Student: The target is a bacterial response regulator, with this sequence: MKKVLIIEDEKDIAEIIKMSLELEGFKIETALNGFEGLEKIESFGPDIIVLDIIMEGMDGMTMKKRMKKDIPVIVASACDKATRTKIESEIKVNSWLEKPFEIDELVNEVKLLTGGK

The starting nanobody, numbered sequentially along its chain, is: QVQLVESGGGVVQPGRSLRLSCAASGSIFYIRFVGWYRQAPGKQRELVASIDTRSGSINYADSVKGRFTISRDNSKNTMYLQMNSLKPEDTAVYYCYALQFKGPRPKIQDAEPYWGQGTQVTVSS

This is the structural model for those sequences.
Amino acid sequence: MKKVLIIEDEKDIAEIIKMSLELEGFKIETALNGFEGLEKIESFGPDIIVLDIIMEGMDGMTMKKRMKKDIPVIVASACDKATRTKIESEIKVNSWLEKPFEIDELVNEVKLLTGGK
Amino acid sequence: QVQLVESGGGVVQPGRSLRLSCAASGSIFYIRFVGWYRQAPGKQRELVASIDTRSGSINYADSVKGRFTISRDNSKNTMYLQMNSLKPEDTAVYYCYALQFKGPRPKIQDAEPYWGQGTQVTVSS
């Protein structure tokens, strides 16, 4: 069973993503900020991370730079093209989903980057 | 906009069966996922069974595989959970669940979760 960590400060969005992936057979944990995200990378041991770069508190870019493990990252964000270009110039992103995205897009990217479940 | 009403709970002896029903009413278009969750005393709510209405894919929790069967009757807007070989560990409040979107493209930001009020299932000798 593949494990997904969702790092998203909007609780309603995090819950919808969590439920959608649970219904597809993944094991899910959520984190509301980058600090909690870093802690759960160690305690939960996710196979993939779904990350909103734009969060209140420690942003996802800072969190990604502090990661010690090479875990695939899907960025799910509503930022404009200029901001995305800057982010991609500073950190490696395995896949990018621009909000609003369809649930099927997220599920497919998770399956692709984890080699299926 | 969506109302979910569960029925069929009760008290049964171990090894017996129950069938839960969940009737949906209201604005029921574009419901993508339907299913059952349960919550035992002192535990977190857990997924029991789900249907992806687009693909027809069904998922079961490992603890109920081979014993429980989820199904639906679209002509009645009703979902069922057939629970066979019931065990004391199945004792919980069972909730039906639906995830509705605003259109045929299931955008995350448009998702609306709906829950029933819950029906008690008690398995005791």
């Amino acid at each position: 069973m593949k494990k997904v960590l969702i790092i998203e400060d909007e609780k309603d969005i995090a819950e919808i993503i969590k439920m959608s992936l649970e219904l597809e057979g993944f094991k899910i944990e959520t984190a509301l900020n980058g600090f909690e995200g870093l802690e759960k990378i160690e305690s939960f041991g996710p196979d993939i991370i779904v990350l909103d770069i734009i969060m209140e508190g420690m942003d996802g870019m800072t969190m990604k730079k502090r990661m010690k493990k090479d875990i695939p990252v899907i960025v799910a964000s509503a930022c404009d093209k200029a901001t995305r270009t800057k982010i991609e110039s500073e950190i490696k992103v395995n896949s990018w989903l621009e909000k609003p995205f369809e649930i099927d897009e997220l599920v497919n990217e998770v399956k692709l980057l984890t080699g299926g479940k | 906009q969506v109302q979910l009403v569960e029925s069929g709970g009760g008290v049964v002896q171990p090894g017996r069966s129950l069938r839960l029903s969940c009737a949906a009413s209201g604005s029921i278009f574009y419901i993508r996922f339907v299913g059952w969750y349960r919550q035992a005393p002192g535990k977190q709510r857990e997924l029991v069974a789900s249907i992806d209405t687009r693909s027809g894919s069904i998922n079961y929790a490992d603890s109920v595989k081979g014993r429980f069967t989820i199904s639906r009757d679209n002509s009645k807007n009703t979902m069922y959970l057939q629970m066979n070989s019931l065990k004391p560990e199945d004792t919980a409040v069972y909730y039906c669940y639906a995830l509705q979107f605003k259109g045929p493209r299931p955008k995350i930001q448009d998702a609306e979760p709906y829950w029933g009020q819950g029906t008690q299932v008690t398995v005791s000798s």

Tutor: All structures and outcomes here are computed predictions, plausible but unverified by measurement.

Student: Consider P to A at binder position 106. Does it raise, lower, or preserve binding?

Tutor: It is predicted to preserve it, so the starting design remains our baseline. This CDR3 residue stops packing against target I103 but keeps their backbone hydrogen bond, which needs no proline ring.

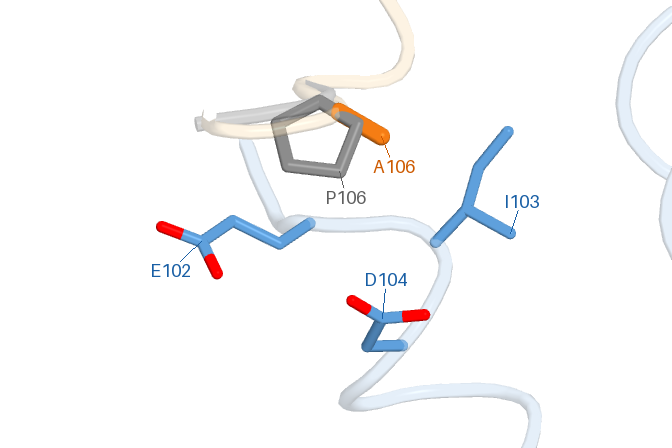
P to A at position 106, with the old side chain gray, the new one orange, and target E102, I103 and D104 blue. Dashes in these pictures mark polar contacts in a single prediction; the discussion ignores those that don't recur across predictions.

Student: Is the variant with K to H at position 107 and Q to G at position 109 a weaker or stronger partner?

Tutor: Apparently neither, in the model, and the baseline stays. In CDR3, H107 rests against target E102, which lysine only grazed, while glycine gives up glutamine's contacts with target K99 and P100. Gain and loss may cancel.

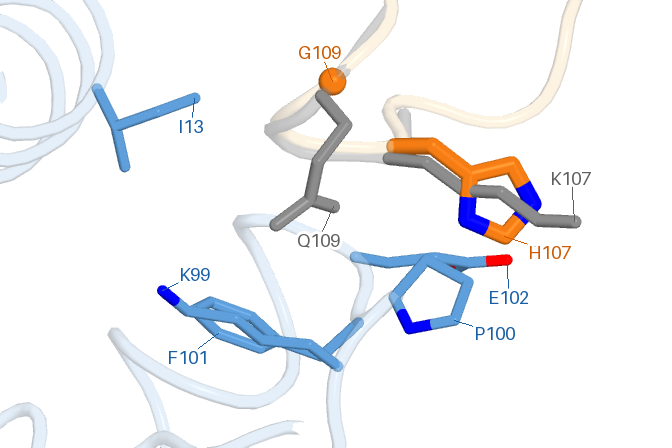
K to H at position 107 and Q to G at position 109, near target K99, P100 and E102.

Student: Does F to I at position 101, with Q to F at position 109, gain or lose affinity?

Tutor: It loses a great deal of predicted affinity and is dropped. In the baseline's CDR3, F101 meets target I103, and Q109 meets target K99 and P100. The variant cannot be placed reliably on the target, so contacts cannot tell us which mutation is responsible.

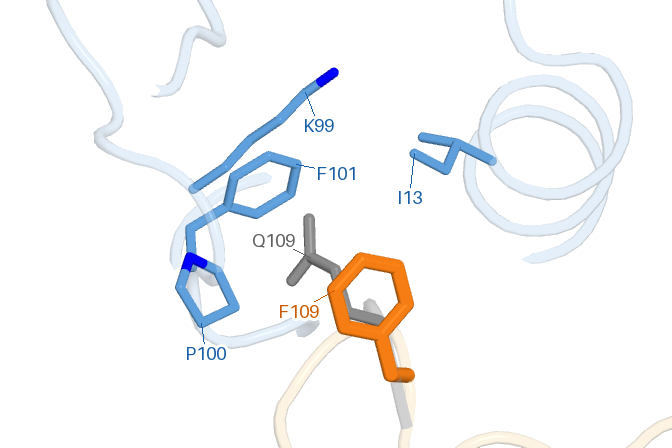
Q to F at position 109, near target K99, P100 and F101.

Student: Consider S to R at position 57 and K to R at position 107. What happens to binding?

Tutor: Predicted binding rises, and both enter the baseline. In CDR2, serine made no lasting contact, whereas R57 forms a salt bridge with target E24, despite the target's positive K111 nearby. R107, like lysine, only brushes target P100, F101 and E102. The bridge is a plausible explanation, though neither mutation is tested alone.

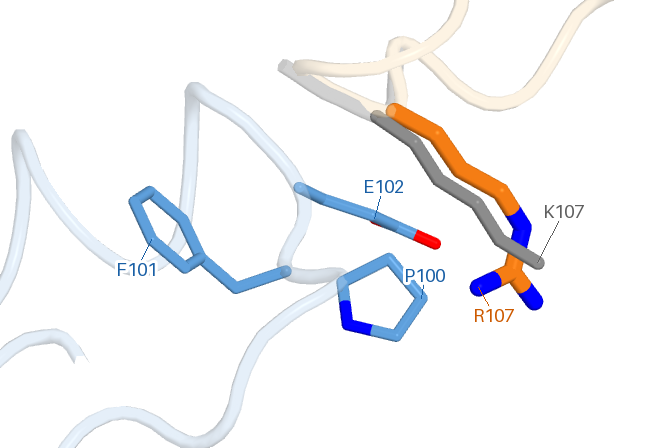
K to R at position 107, near target P100, F101 and E102.

Student: Does D to E at position 52 make a weaker or stronger partner?

Tutor: Weaker, the model suggests, so D52 stays. This CDR2 aspartate lies near the similarly charged target E24, while glutamate has no stable contact. Leaving a like charge would ordinarily help, so the contacts don't explain the loss.

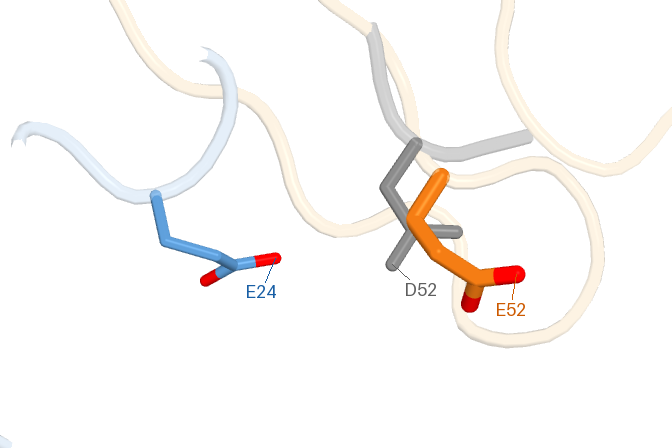
D to E at position 52, near target E24.

Student: Explain whether A to L at position 111 gains or loses affinity against the baseline.

Tutor: It is predicted to lose heavily, and alanine stays. The binder's A111, in CDR3, sits against I16 on a target helix; with leucine, no dependable binding arrangement emerges. There may be room for little more than a methyl group.

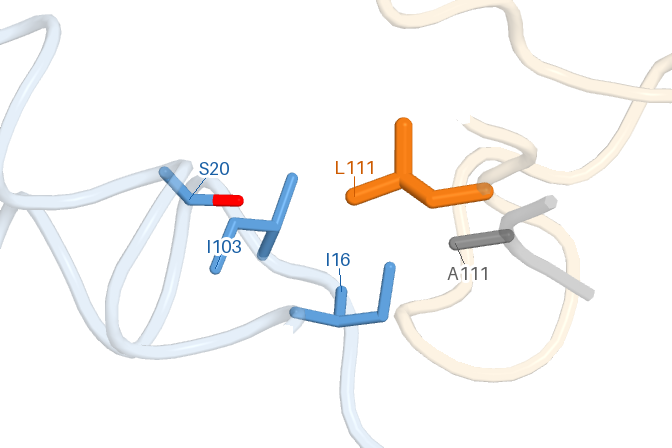
A to L at position 111, near target I16, S20 and I103.

Student: Consider F to I at position 101 with Q to M at position 109. Is binding raised, lowered, or preserved?

Tutor: Sharply lowered in the prediction, so neither is kept. The original residues touch target I103 and P100 respectively, and the variant's placement is again uncertain. Both such pairs share isoleucine at 101, hinting that the aromatic ring matters, but both also replace Q109.

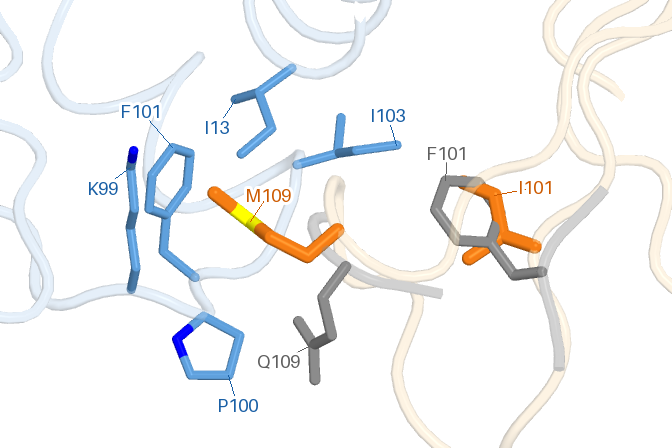
F to I at position 101 and Q to M at position 109, near target P100, F101 and I103.

Student: Is the variant with R to K at position 57 a weaker or stronger partner?

Tutor: Neither, by prediction, and R57 remains. Lysine keeps the salt bridge to target E24 and also lies near target K111. That suggests the positive charge matters more than which side chain carries it.

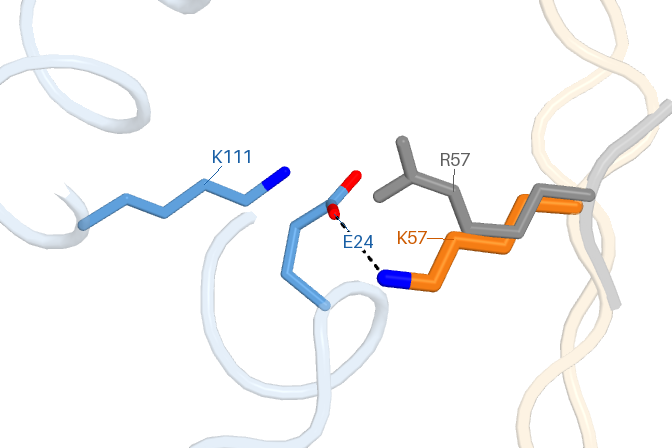
R to K at position 57, near target E24 and K111.

Student: Explain whether L to I at position 99, with I to V at position 108, gains or loses affinity.

Tutor: It gains predicted affinity and becomes the baseline. In CDR3, L99 hardly reached target S20, whereas I99 settles against target I16 and M19. The smaller V108 loses packing with target I16 and I17 here, but still meets target F101 and I103 and keeps its backbone hydrogen bond to the former. Together, the branched side chains may fit this hydrophobic surface better.

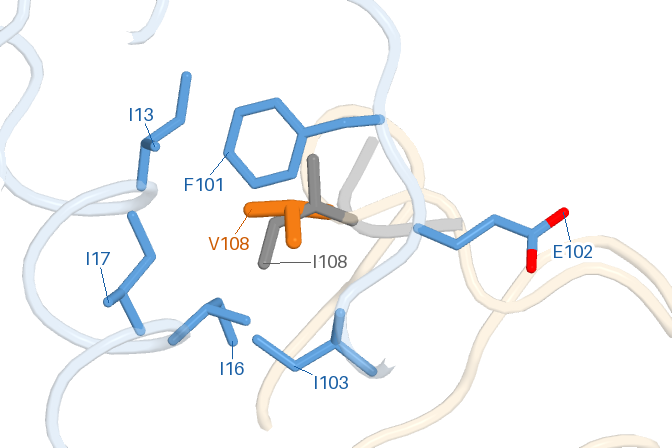
I to V at position 108, near target I16, I17, F101 and I103.

Student: Consider P to L at position 113. Does it raise, lower, or preserve binding?

Tutor: It raises computed binding and is carried forward. Proline at this CDR3 site touched only target I16; leucine spans E15, I16 and M19, probably covering more of the helix with nonpolar surface. Binder Q109 also picks up contact with target F101.

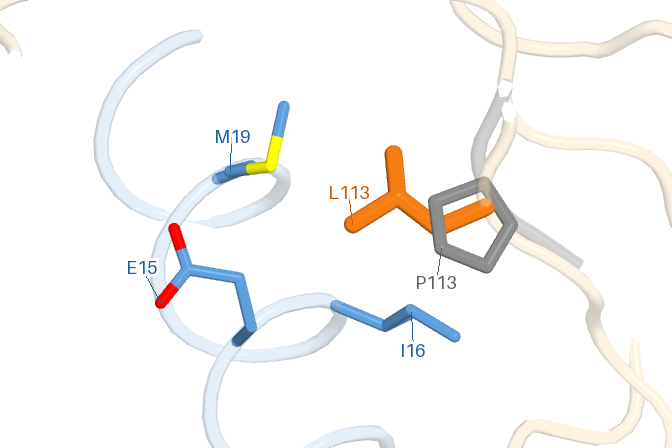
P to L at position 113, near target E15, I16 and M19.

Student: Does P to S at position 106 give a weaker or stronger partner?

Tutor: Apparently neither, as modelled, so proline stays. Serine loses the packing against target E102 and I103, and binder F101 loses I103 too. As with alanine, the backbone hydrogen bond to I103 survives and may be this position's main contribution.

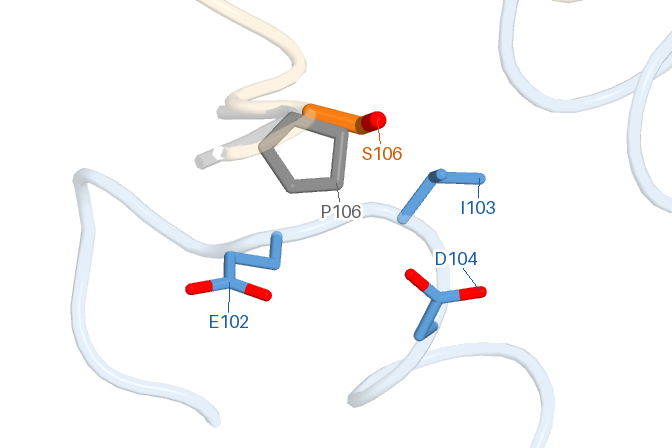
P to S at position 106, near target E102, I103 and D104.

Student: Does F to S at position 33, with I to T at position 99, gain or lose affinity?

Tutor: A large loss is predicted, and the baseline stands. F33, in CDR1, lies against target S20, L23 and I103, while serine scarcely reaches L23. Binder S50 and R57 also lose their packing with L23. T99 still meets target I16 but is more polar. Lost hydrophobic contact is a likely cause, and either mutation could contribute.

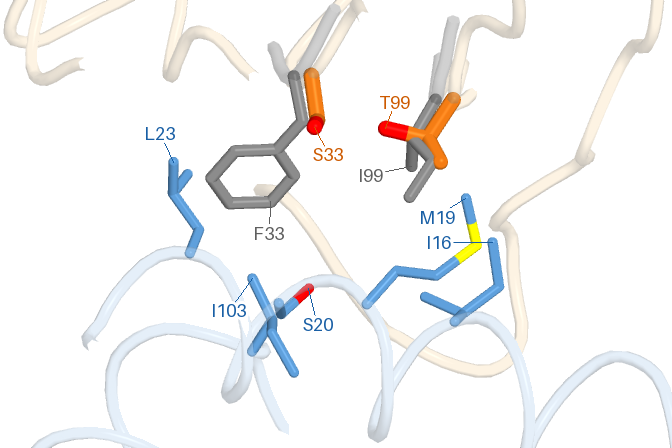
F to S at position 33 and I to T at position 99, near target I16, S20, L23 and I103.

Student: Consider L to F at position 113. How does binding respond?

Tutor: It falls in the model, so leucine stays. Phenylalanine keeps target E15 and I16 but trades M19 for D12. Elsewhere, the binder's framework Y37 switches its hydrogen bond from target E22 to E15, and binder L47 and F33 lose target E22 and I103 respectively. Although binder F33 and S50 gain target M19, the ring seems to shift the interface unfavorably.

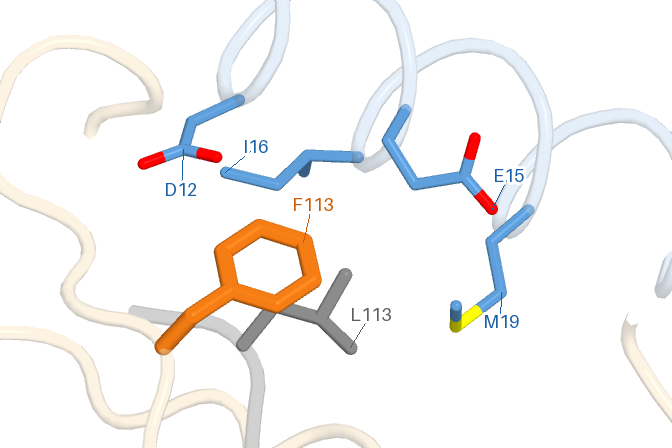
L to F at position 113, near target D12, E15, I16 and M19.

Student: Is the variant with F to Y at position 33 a weaker or stronger partner?

Tutor: Neither, it appears from the prediction, and F33 is retained. Tyrosine covers the same target S20, L23 and I103, so the shared ring probably does the work.

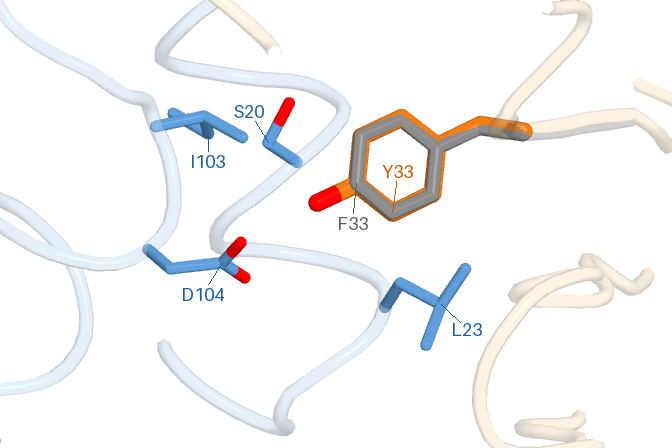
F to Y at position 33, near target S20, L23 and I103.

Student: Explain whether D to L at position 52, with R to Y at position 107, gains or loses affinity.

Tutor: It loses predicted affinity and is set aside. Y107 adds target F101 and E102 to arginine's P100 contact. L52 removes the like charge near target E24, but only skims L23, where aspartate packed. Binder R54 loses its salt bridge to target D104, and R57 its packing against target L23 and E24. Perhaps D52 organizes CDR2, which would also fit the glutamate result, though this pair cannot isolate it.

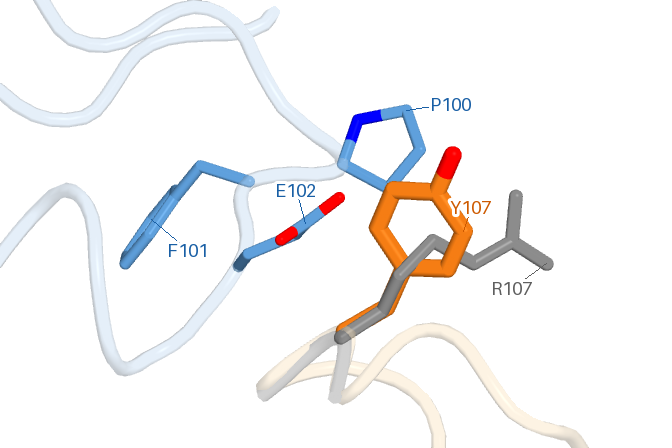
R to Y at position 107, near target P100, F101 and E102.

Student: Which design comes out best overall?

Tutor: The one combining S to R at position 57, L to I at 99, K to R at 107, I to V at 108 and P to L at 113. It is predicted to bind far better than the start, with a confidently modelled interface: QVQLVESGGGVVQPGRSLRLSCAASGSIFYIRFVGWYRQAPGKQRELVASIDTRSGRINYADSVKGRFTISRDNSKNTMYLQMNSLKPEDTAVYYCYAIQFKGPRPRVQDAELYWGQGTQVTVSS

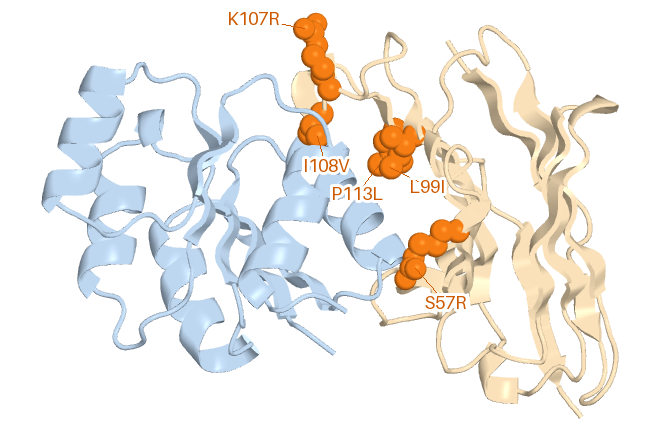
The final complex, with the target pale blue, the binder pale orange, and side chains that differ from the start as orange spheres.

Student: What does this target want from a binder?

Tutor: The predictions favor well-fitted hydrophobic cover over target I16, M19, L23 and I103. On the binder, that means an aromatic ring at 33, isoleucine at 99 paired with valine at 108, a small alanine at 111 and leucine at 113. Backbone hydrogen bonds from 106 and 108 hold CDR3 against target I103 and F101, and 106 tolerates small replacements.

Around that core, they favor positive side chains facing target acids: arginine or lysine at 57 for E24, alongside the unchanged R32 and R54 for D104 and R105 for E102.

They disfavor leucine at 111, phenylalanine at 113, small polar residues at 33 and 99 together, and the tested replacements of binder D52 or of F101 and Q109 jointly. Fit appears to count for more than added hydrophobic bulk.